The nanobody covers a patch of β-strands and loops on the bacterial co-chaperonin GroES, where leucines and valines lie among acidic and basic side chains. None of these binders has been made or assayed; structures and binding effects alike are predictions.

GroES sequence: MNLRPLHDRVIVKRLENETKTASGIVIPENAAEKPDQGEVLAVGPGKKNDKGEVIALNVKVGDRVLFGKYSGQTVKVHGDELLVMKEDDLFAVVEK

Starting nanobody: QVQLVESGGGLVQAGGSLRLSCAASGFRVQFNPMAWFRRAPGKEREFVAYIGASSIWIEYTDSVKGRFTISRDHAKNTVSLQMNSLRPEDTAVYYCAKNKYFGPRDVMYWGQGTRVTVSA

Here is the predicted structure of the unmutated complex.
């Protein structure tokens, strides 16, 4: 089953930063609260403006995004948890 | 339950090719980062290849760049490793791995492994 997001919605897989270096040394976690991260799996076609024109999203499939810990709606798909979010729920795209 | 079953290993001459396959159950490869690791005799497991949840993020260890290709098939729910220009130092047990991280170093689940032997 595939999800096709509508309007300005996106499908995101929540992912985490690694806890170890390449050599296997555990990276200490900062005590400060950090926003959640994920990878965009699908993007909606965009939202219509007052003139009926579709305004495309500023994110694309493959983008790594930051968002609030409790943003979006969790959906289970065959044992996998995915997030359905609005573009406005996303804080930033993490650049490569 | 999550299960990973590797296949495609065997004996091959140096310079040859093999294609490894990993059949997944209990989850969808199309929604999850996946990786291949290997363990040579007397050595620790080492990272080989990584593919992100969307297939945009792909990473290889330096010694296999240009020779190995990771891919997945959403319909078959499999991940593959095409290994070309094999060398004796590629001899190892190869493991498929399921991940939830933006990189290969932490692994949630391992497969049983498939043995690859590259003869000179």
């Amino acid at each position: 089953m595939n999800l096709r997001p509508l309007h300005d919605r996106v499908i995101v897989k929540r992912l985490e930063n690694e806890t170890k270096t390449a050599s296997g040394i555990v990276i200490p976690e900062n005590a400060a609260e950090k926003p959640d991260q994920g990878e965009v799996l699908a993007v909606g076609p965009g939202k219509k403006n007052d003139k009926g024109e579709v305004i495309a999203l500023n994110v694309k499939v493959g983008d790594r995004v930051l968002f609030g810990k409790y943003s979006g709606q969790t959906v289970k798909v065959h044992g996998d948890e995915l997030l359905v979010m609005k573009e406005d729920d996303l804080f930033a795209v993490v650049e490569k | 339950q999550v299960q990973l079953v590797e296949s495609g290993g065997g004996l091959v001459q140096a310079g040859g090719s093999l294609r490894l396959s990993c059949a997944a159950s209990g989850f969808r490869v199309q929604f999850n980062p996946m990786a291949w690791f290997r363990r040579a005799p007397g050595k620790e497991r080492e990272f080989v290849a990584y593919i992100g949840a969307s297939s945009i993020w792909i990473e290889y260890t330096d010694s296999v760049k240009g020779r190995f290709t990771i891919s997945r098939d959403h319909a078959k729910n499999t991940v593959s490793l095409q290994m070309n220009s094999l060398r004796p130092e590629d001899t190892a047990v190869y493991y498929c791995a399921k991940n939830k991280y933006f990189g290969p170093r932490d692994v949630m689940y391992w497969g049983q492994g498939t043995r690859v032997t590259v003869s000179a």

Residues are numbered sequentially along each chain, not by an antibody scheme. Each variant is built on, and compared with, the best design so far, called the parent.

The first variant is G26→N + S55→K + K100→I. Of the original residues, only K100 in CDR3 makes steady contact, lying against target E16 and pairing with its backbone. Predicted binding is much weaker, and no reliable pose emerges. Losing a positive charge beside a glutamate may contribute, but the changes cannot be separated.

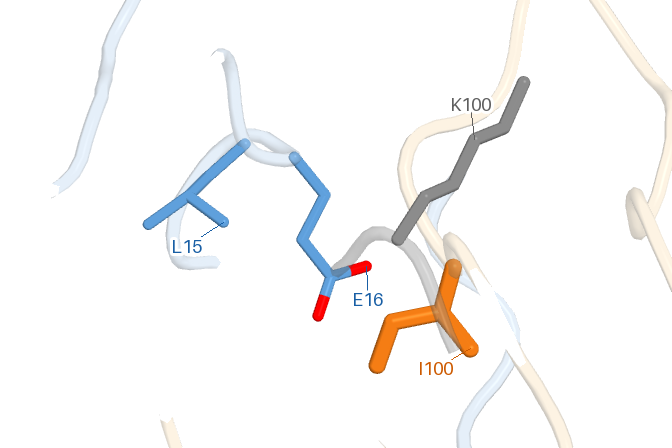
K100→I beside target L15 and E16, with the old side chain gray, the new one orange and target residues blue. The close-ups each come from a single predicted structure, whose polar contacts are dashed; some don't hold up in repeat predictions, and the text doesn't count them.

F31→V replaces a CDR1 ring that rests on target V77, D80 and L82. This variant is expected to be a far weaker binder. Its placement is uncertain, but valine is probably too short to cover this largely nonpolar patch.

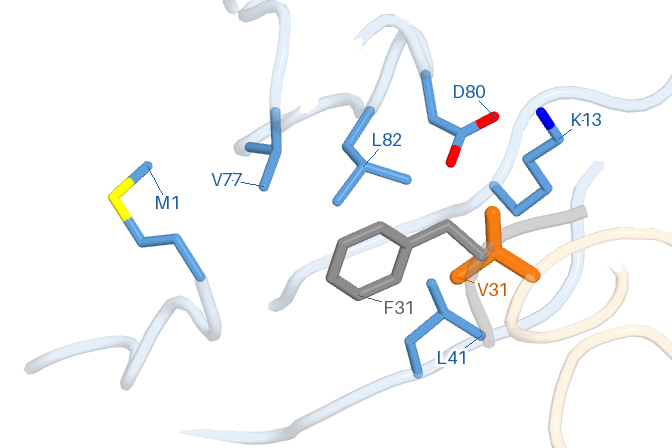
F31→V with target V77, D80, L82 and their neighbors.

In R28→Q + G103→N + P104→Y, the arginine being replaced leans on target H78 and hydrogen-bonds through its backbone to target D80, while the glycine and proline only graze target E18. The calculation disfavors the combination and gives no dependable pose. Lost arginine packing or a reshaped CDR3 could be responsible.

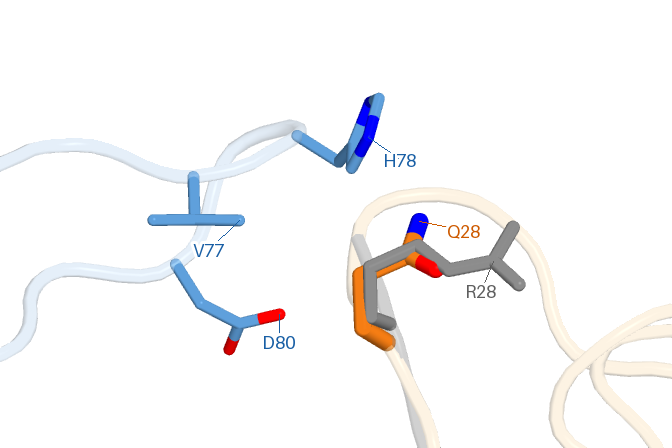
R28→Q near target V77, H78 and D80.

R28→Y + N32→K + R105→T alters the same arginine, an asparagine hydrogen-bonded to target K13 and D80, and a CDR3 arginine salt-bridged to target E18. Binding is predicted to be far weaker, with the new contacts unresolved. A lysine facing target K13 may be repelled, though any of the changes could matter.

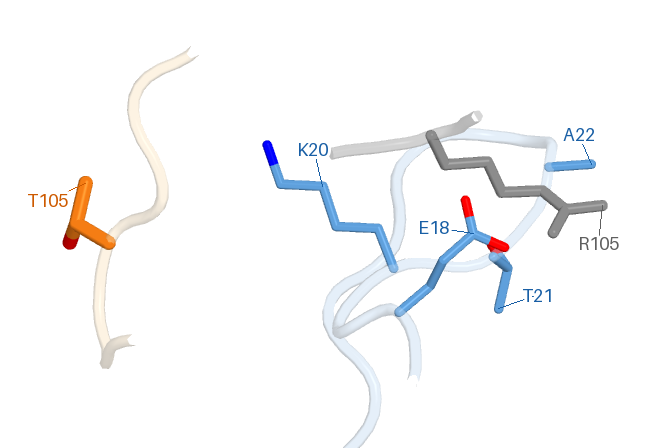
R105→T, overlaid on the parent's pose, near target E18, K20, T21 and A22.

F102→Y adds a hydroxyl to a CDR3 ring nestled among target L15, E16, Q37, G38 and R64. The change is strongly disfavored by the calculation, and no convincing complex forms. The site may have no room for the hydroxyl, or no partner to compensate for burying it.

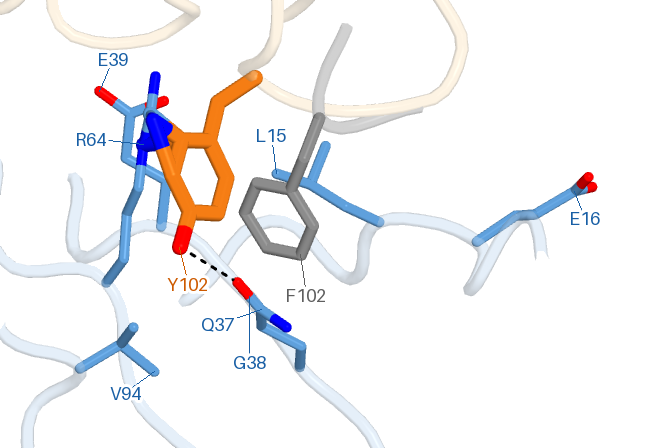
F102→Y amid target residues including L15, Q37, G38 and R64.

I56→Y enlarges a CDR2 side chain that touches target V61 and G62. Predicted binding is about the same, so the parent stays. Tyrosine keeps only the glycine contact, while binder D106 gains packing against target T19. The extra bulk seems tolerated but unrewarded.

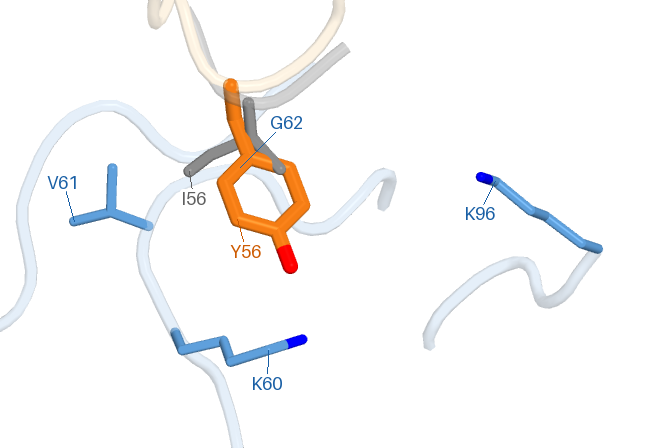
I56→Y beside target K60, V61, G62 and K96.

F31→I + A53→N + R105→Y replaces the ring over target V77 and L82, the arginine paired with target E18, and an alanine that touches target K13 and bonds through its backbone to target E39. A much weaker binder is expected. No pose is trustworthy, but the result resembles that of F31→V, so losing the ring might suffice.

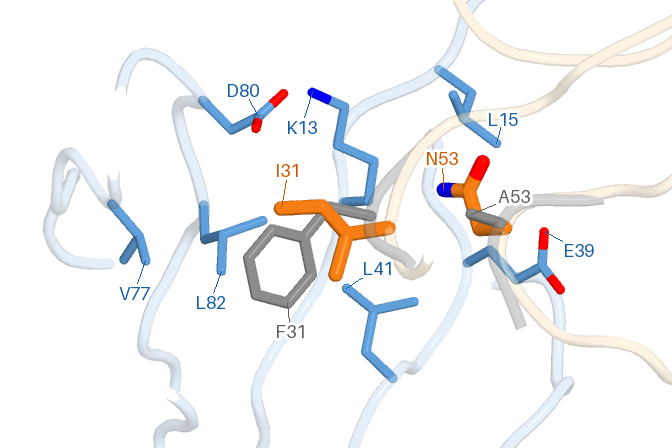
F31→I + A53→N, overlaid on the parent's pose, with target residues including K13, E39, V77 and L82.

P33→L changes a CDR1 proline seated against target L15. Predicted binding is far weaker, and the nanobody cannot be placed reliably. Since leucine is also nonpolar, proline's compact shape or backbone restraint probably matters more than hydrophobicity alone.

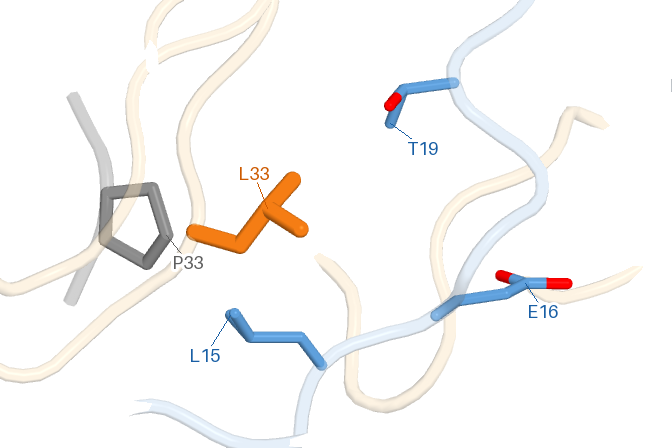
P33→L near target L15, E16 and T19.

F27→R puts a charge at a CDR1 position that only brushes target D80. The calculation heavily disfavors it and settles on no pose. Target contacts do not explain this; the phenylalanine may support the loop from within.

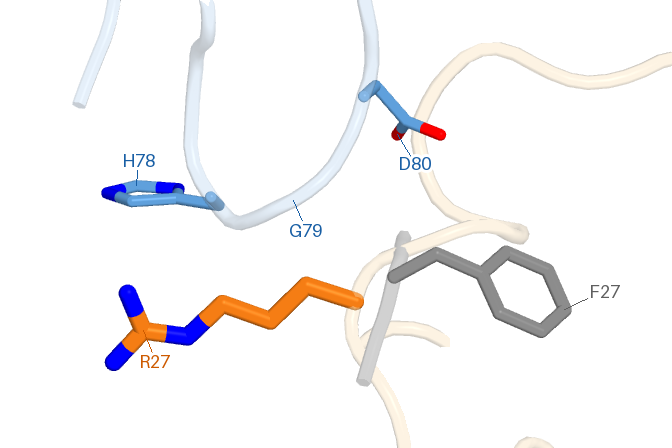
F27→R near target H78, G79 and D80.

G52→S adds a small side chain where CDR2 scarcely reaches target E39. This variant is expected to be a stronger binder and becomes the parent. Serine hydrogen-bonds to that glutamate, joining binder A53 and S54 around it. A carboxylate can accept several hydrogen bonds, and the added one apparently outweighs lost packing between binder W57 and target R64.

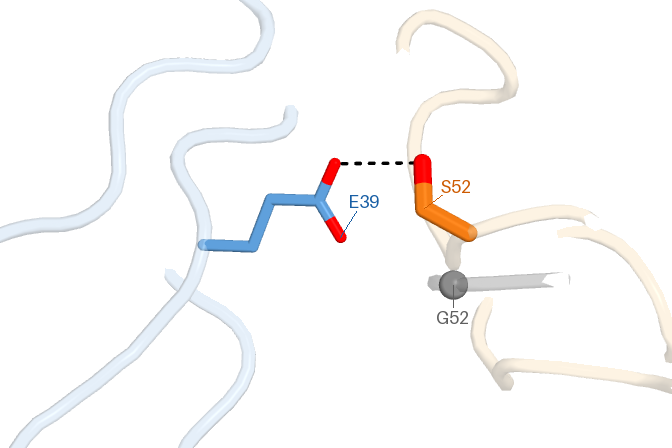
G52→S beside target E39.

P33→A trims the proline lying on target L15. Predicted binding is much weaker. Alanine makes no lasting contact, and CDR3 loosens too: binder K100 loses its backbone bond and salt bridge to target E16, and binder R105 its packing on target E18. As with leucine, the likely loss is proline's particular shape, which may help seat both loops.

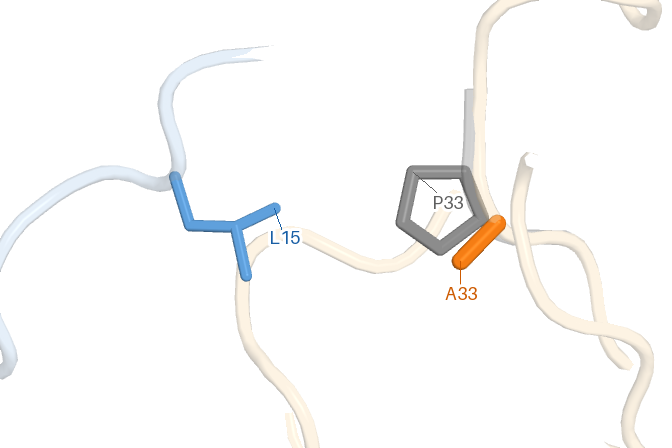
P33→A beside target L15.

A53→H + K100→F + D106→E changes residues whose backbones bond to target E39, E16 and E18, respectively; the lysine also forms a salt bridge with its partner. The set is strongly disfavored by the calculation, leaving no clear pose. Crowding by histidine and loss of the charge pair are both plausible causes.

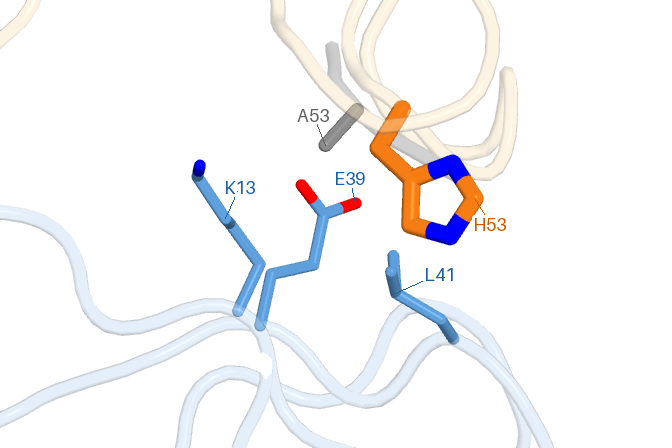
A53→H, overlaid on the parent's pose, near target K13, E39 and L41.

G103→D replaces a CDR3 glycine that has no steady target contact in this parent. Binding is predicted to be weaker. The aspartate finds no partner on the target either, while binder R105 loses its packing and salt bridge with target E18. The new acid may draw the arginine away.

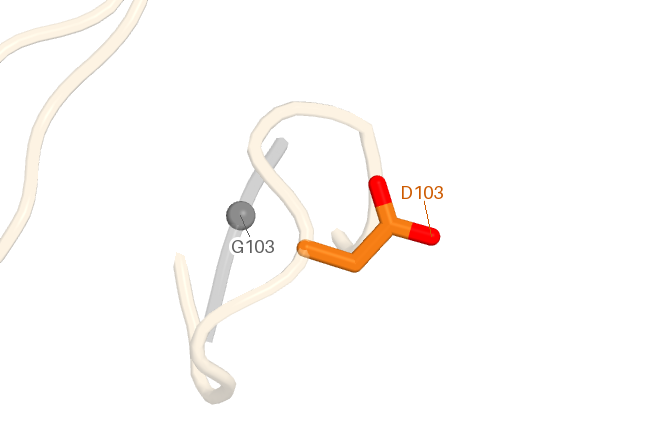
G103→D, with no target residue close enough to draw.

I56→V + Y101→S + R105→I replaces the isoleucine on target V61 and G62, a tyrosine against target E16 and E18, and the arginine paired with target E18. The calculation favors this variant, and all three changes are carried forward. Valine keeps the isoleucine's contacts, and serine still touches target E18. Binder I105 bonds through its backbone to that glutamate and rests on target A22, although the salt bridge is gone and binder K100 stops packing against target E16. Smaller side chains may let CDR3 settle differently, but no single change can be credited.

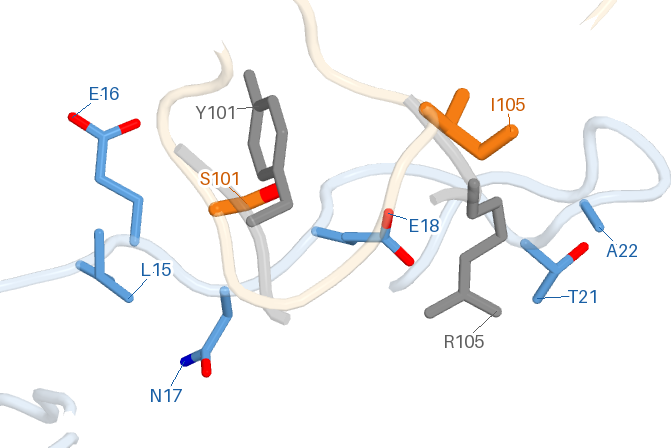
Y101→S + R105→I with target residues including E16, E18 and A22.

F102→L exchanges the ring lying among target L15, Q37, G38, E39 and R64 for a branched side chain. Predicted binding is essentially unchanged, and the parent is retained. Leucine preserves most of the packing and the backbone pairing with target E16. Its backbone also bonds to target R64, which binder W57 touches again. Taken with the tyrosine result, this suggests that the site needs a nonpolar occupant, though not necessarily an aromatic one.

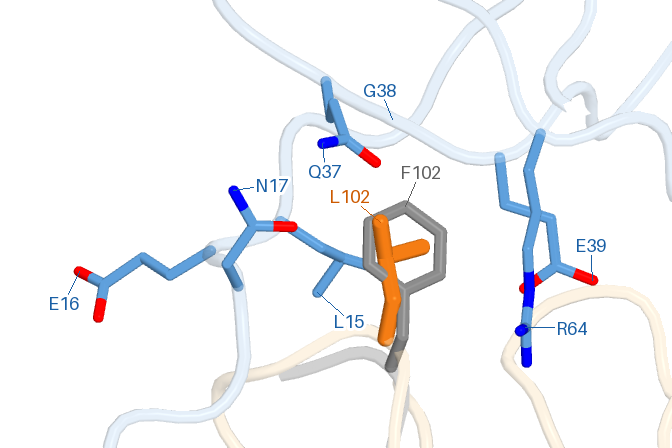
F102→L amid target residues including L15, Q37, G38 and R64.

S54→N lengthens a CDR2 residue that sits against target E39 and hydrogen-bonds to it through both backbone and side chain. The result is expected to be a far weaker binder, with no well-defined pose. The larger amide probably cannot reproduce serine's close geometry.

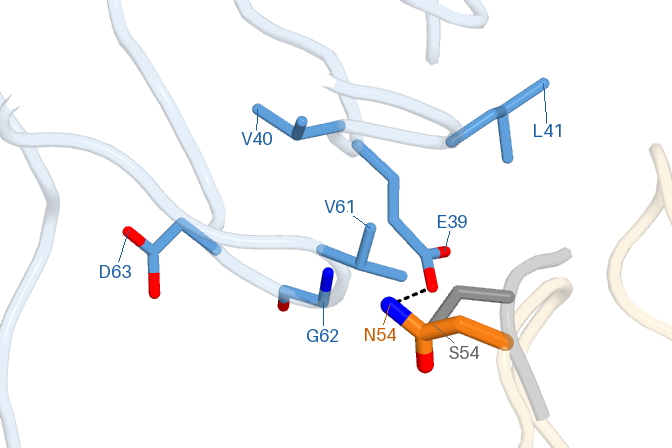
S54→N with target E39, V40, L41 and nearby residues.

G103→D is now made in the parent carrying V56, S101 and I105, where the glycine lightly touches target E18. Predicted binding is stronger, and the change is kept. Aspartate packs against that glutamate and binder K100 regains packing on target E16, while binder S101 loses its contact with target E18 and binder D106 a bond to the backbone of target T19. Neighboring acids should repel, so the contacts explain the gain only partly. The reversal may arise because binder R105 is no longer there to be diverted.

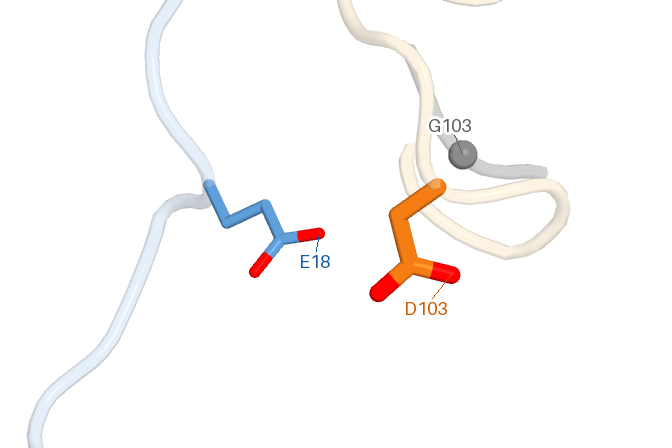
G103→D beside target E18.

The best design overall carries G52→S + I56→V + Y101→S + G103→D + R105→I. It is expected to be a much stronger binder than the start, and its interface is modelled with confidence.

Final nanobody: QVQLVESGGGLVQAGGSLRLSCAASGFRVQFNPMAWFRRAPGKEREFVAYISASSVWIEYTDSVKGRFTISRDHAKNTVSLQMNSLRPEDTAVYYCAKNKSFDPIDVMYWGQGTRVTVSA

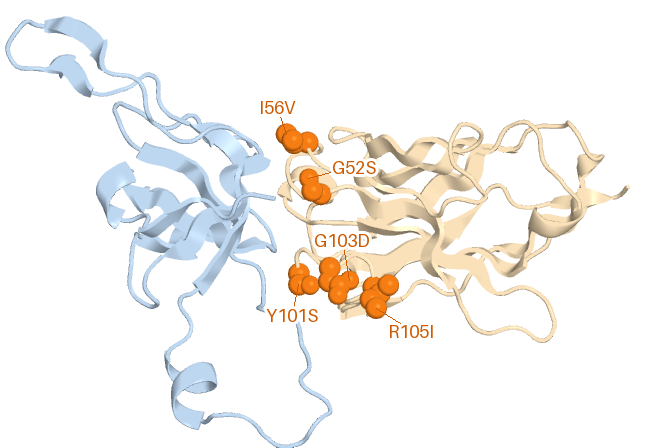
The final complex, with GroES pale blue, the nanobody pale orange and side chains that differ from the start as orange spheres.

Against this surface, the predictions favor closely fitting nonpolar anchors beside small hydrogen-bond donors. On the binder, that means phenylalanine at 31 over target V77 and L82, proline at 33 on target L15, and phenylalanine or leucine at 102. Binder S52, A53 and S54 surround target E39, while binder R28, N32 and K100 supply contacts that seem worth keeping, though they are changed only in combinations. Binder position 56 is permissive, and aspartate at 103 is favored only in the background containing V56, S101 and I105. The calculations argue against shrinking binder F31, replacing P33, putting arginine at 27, adding a hydroxyl to F102 or enlarging S54.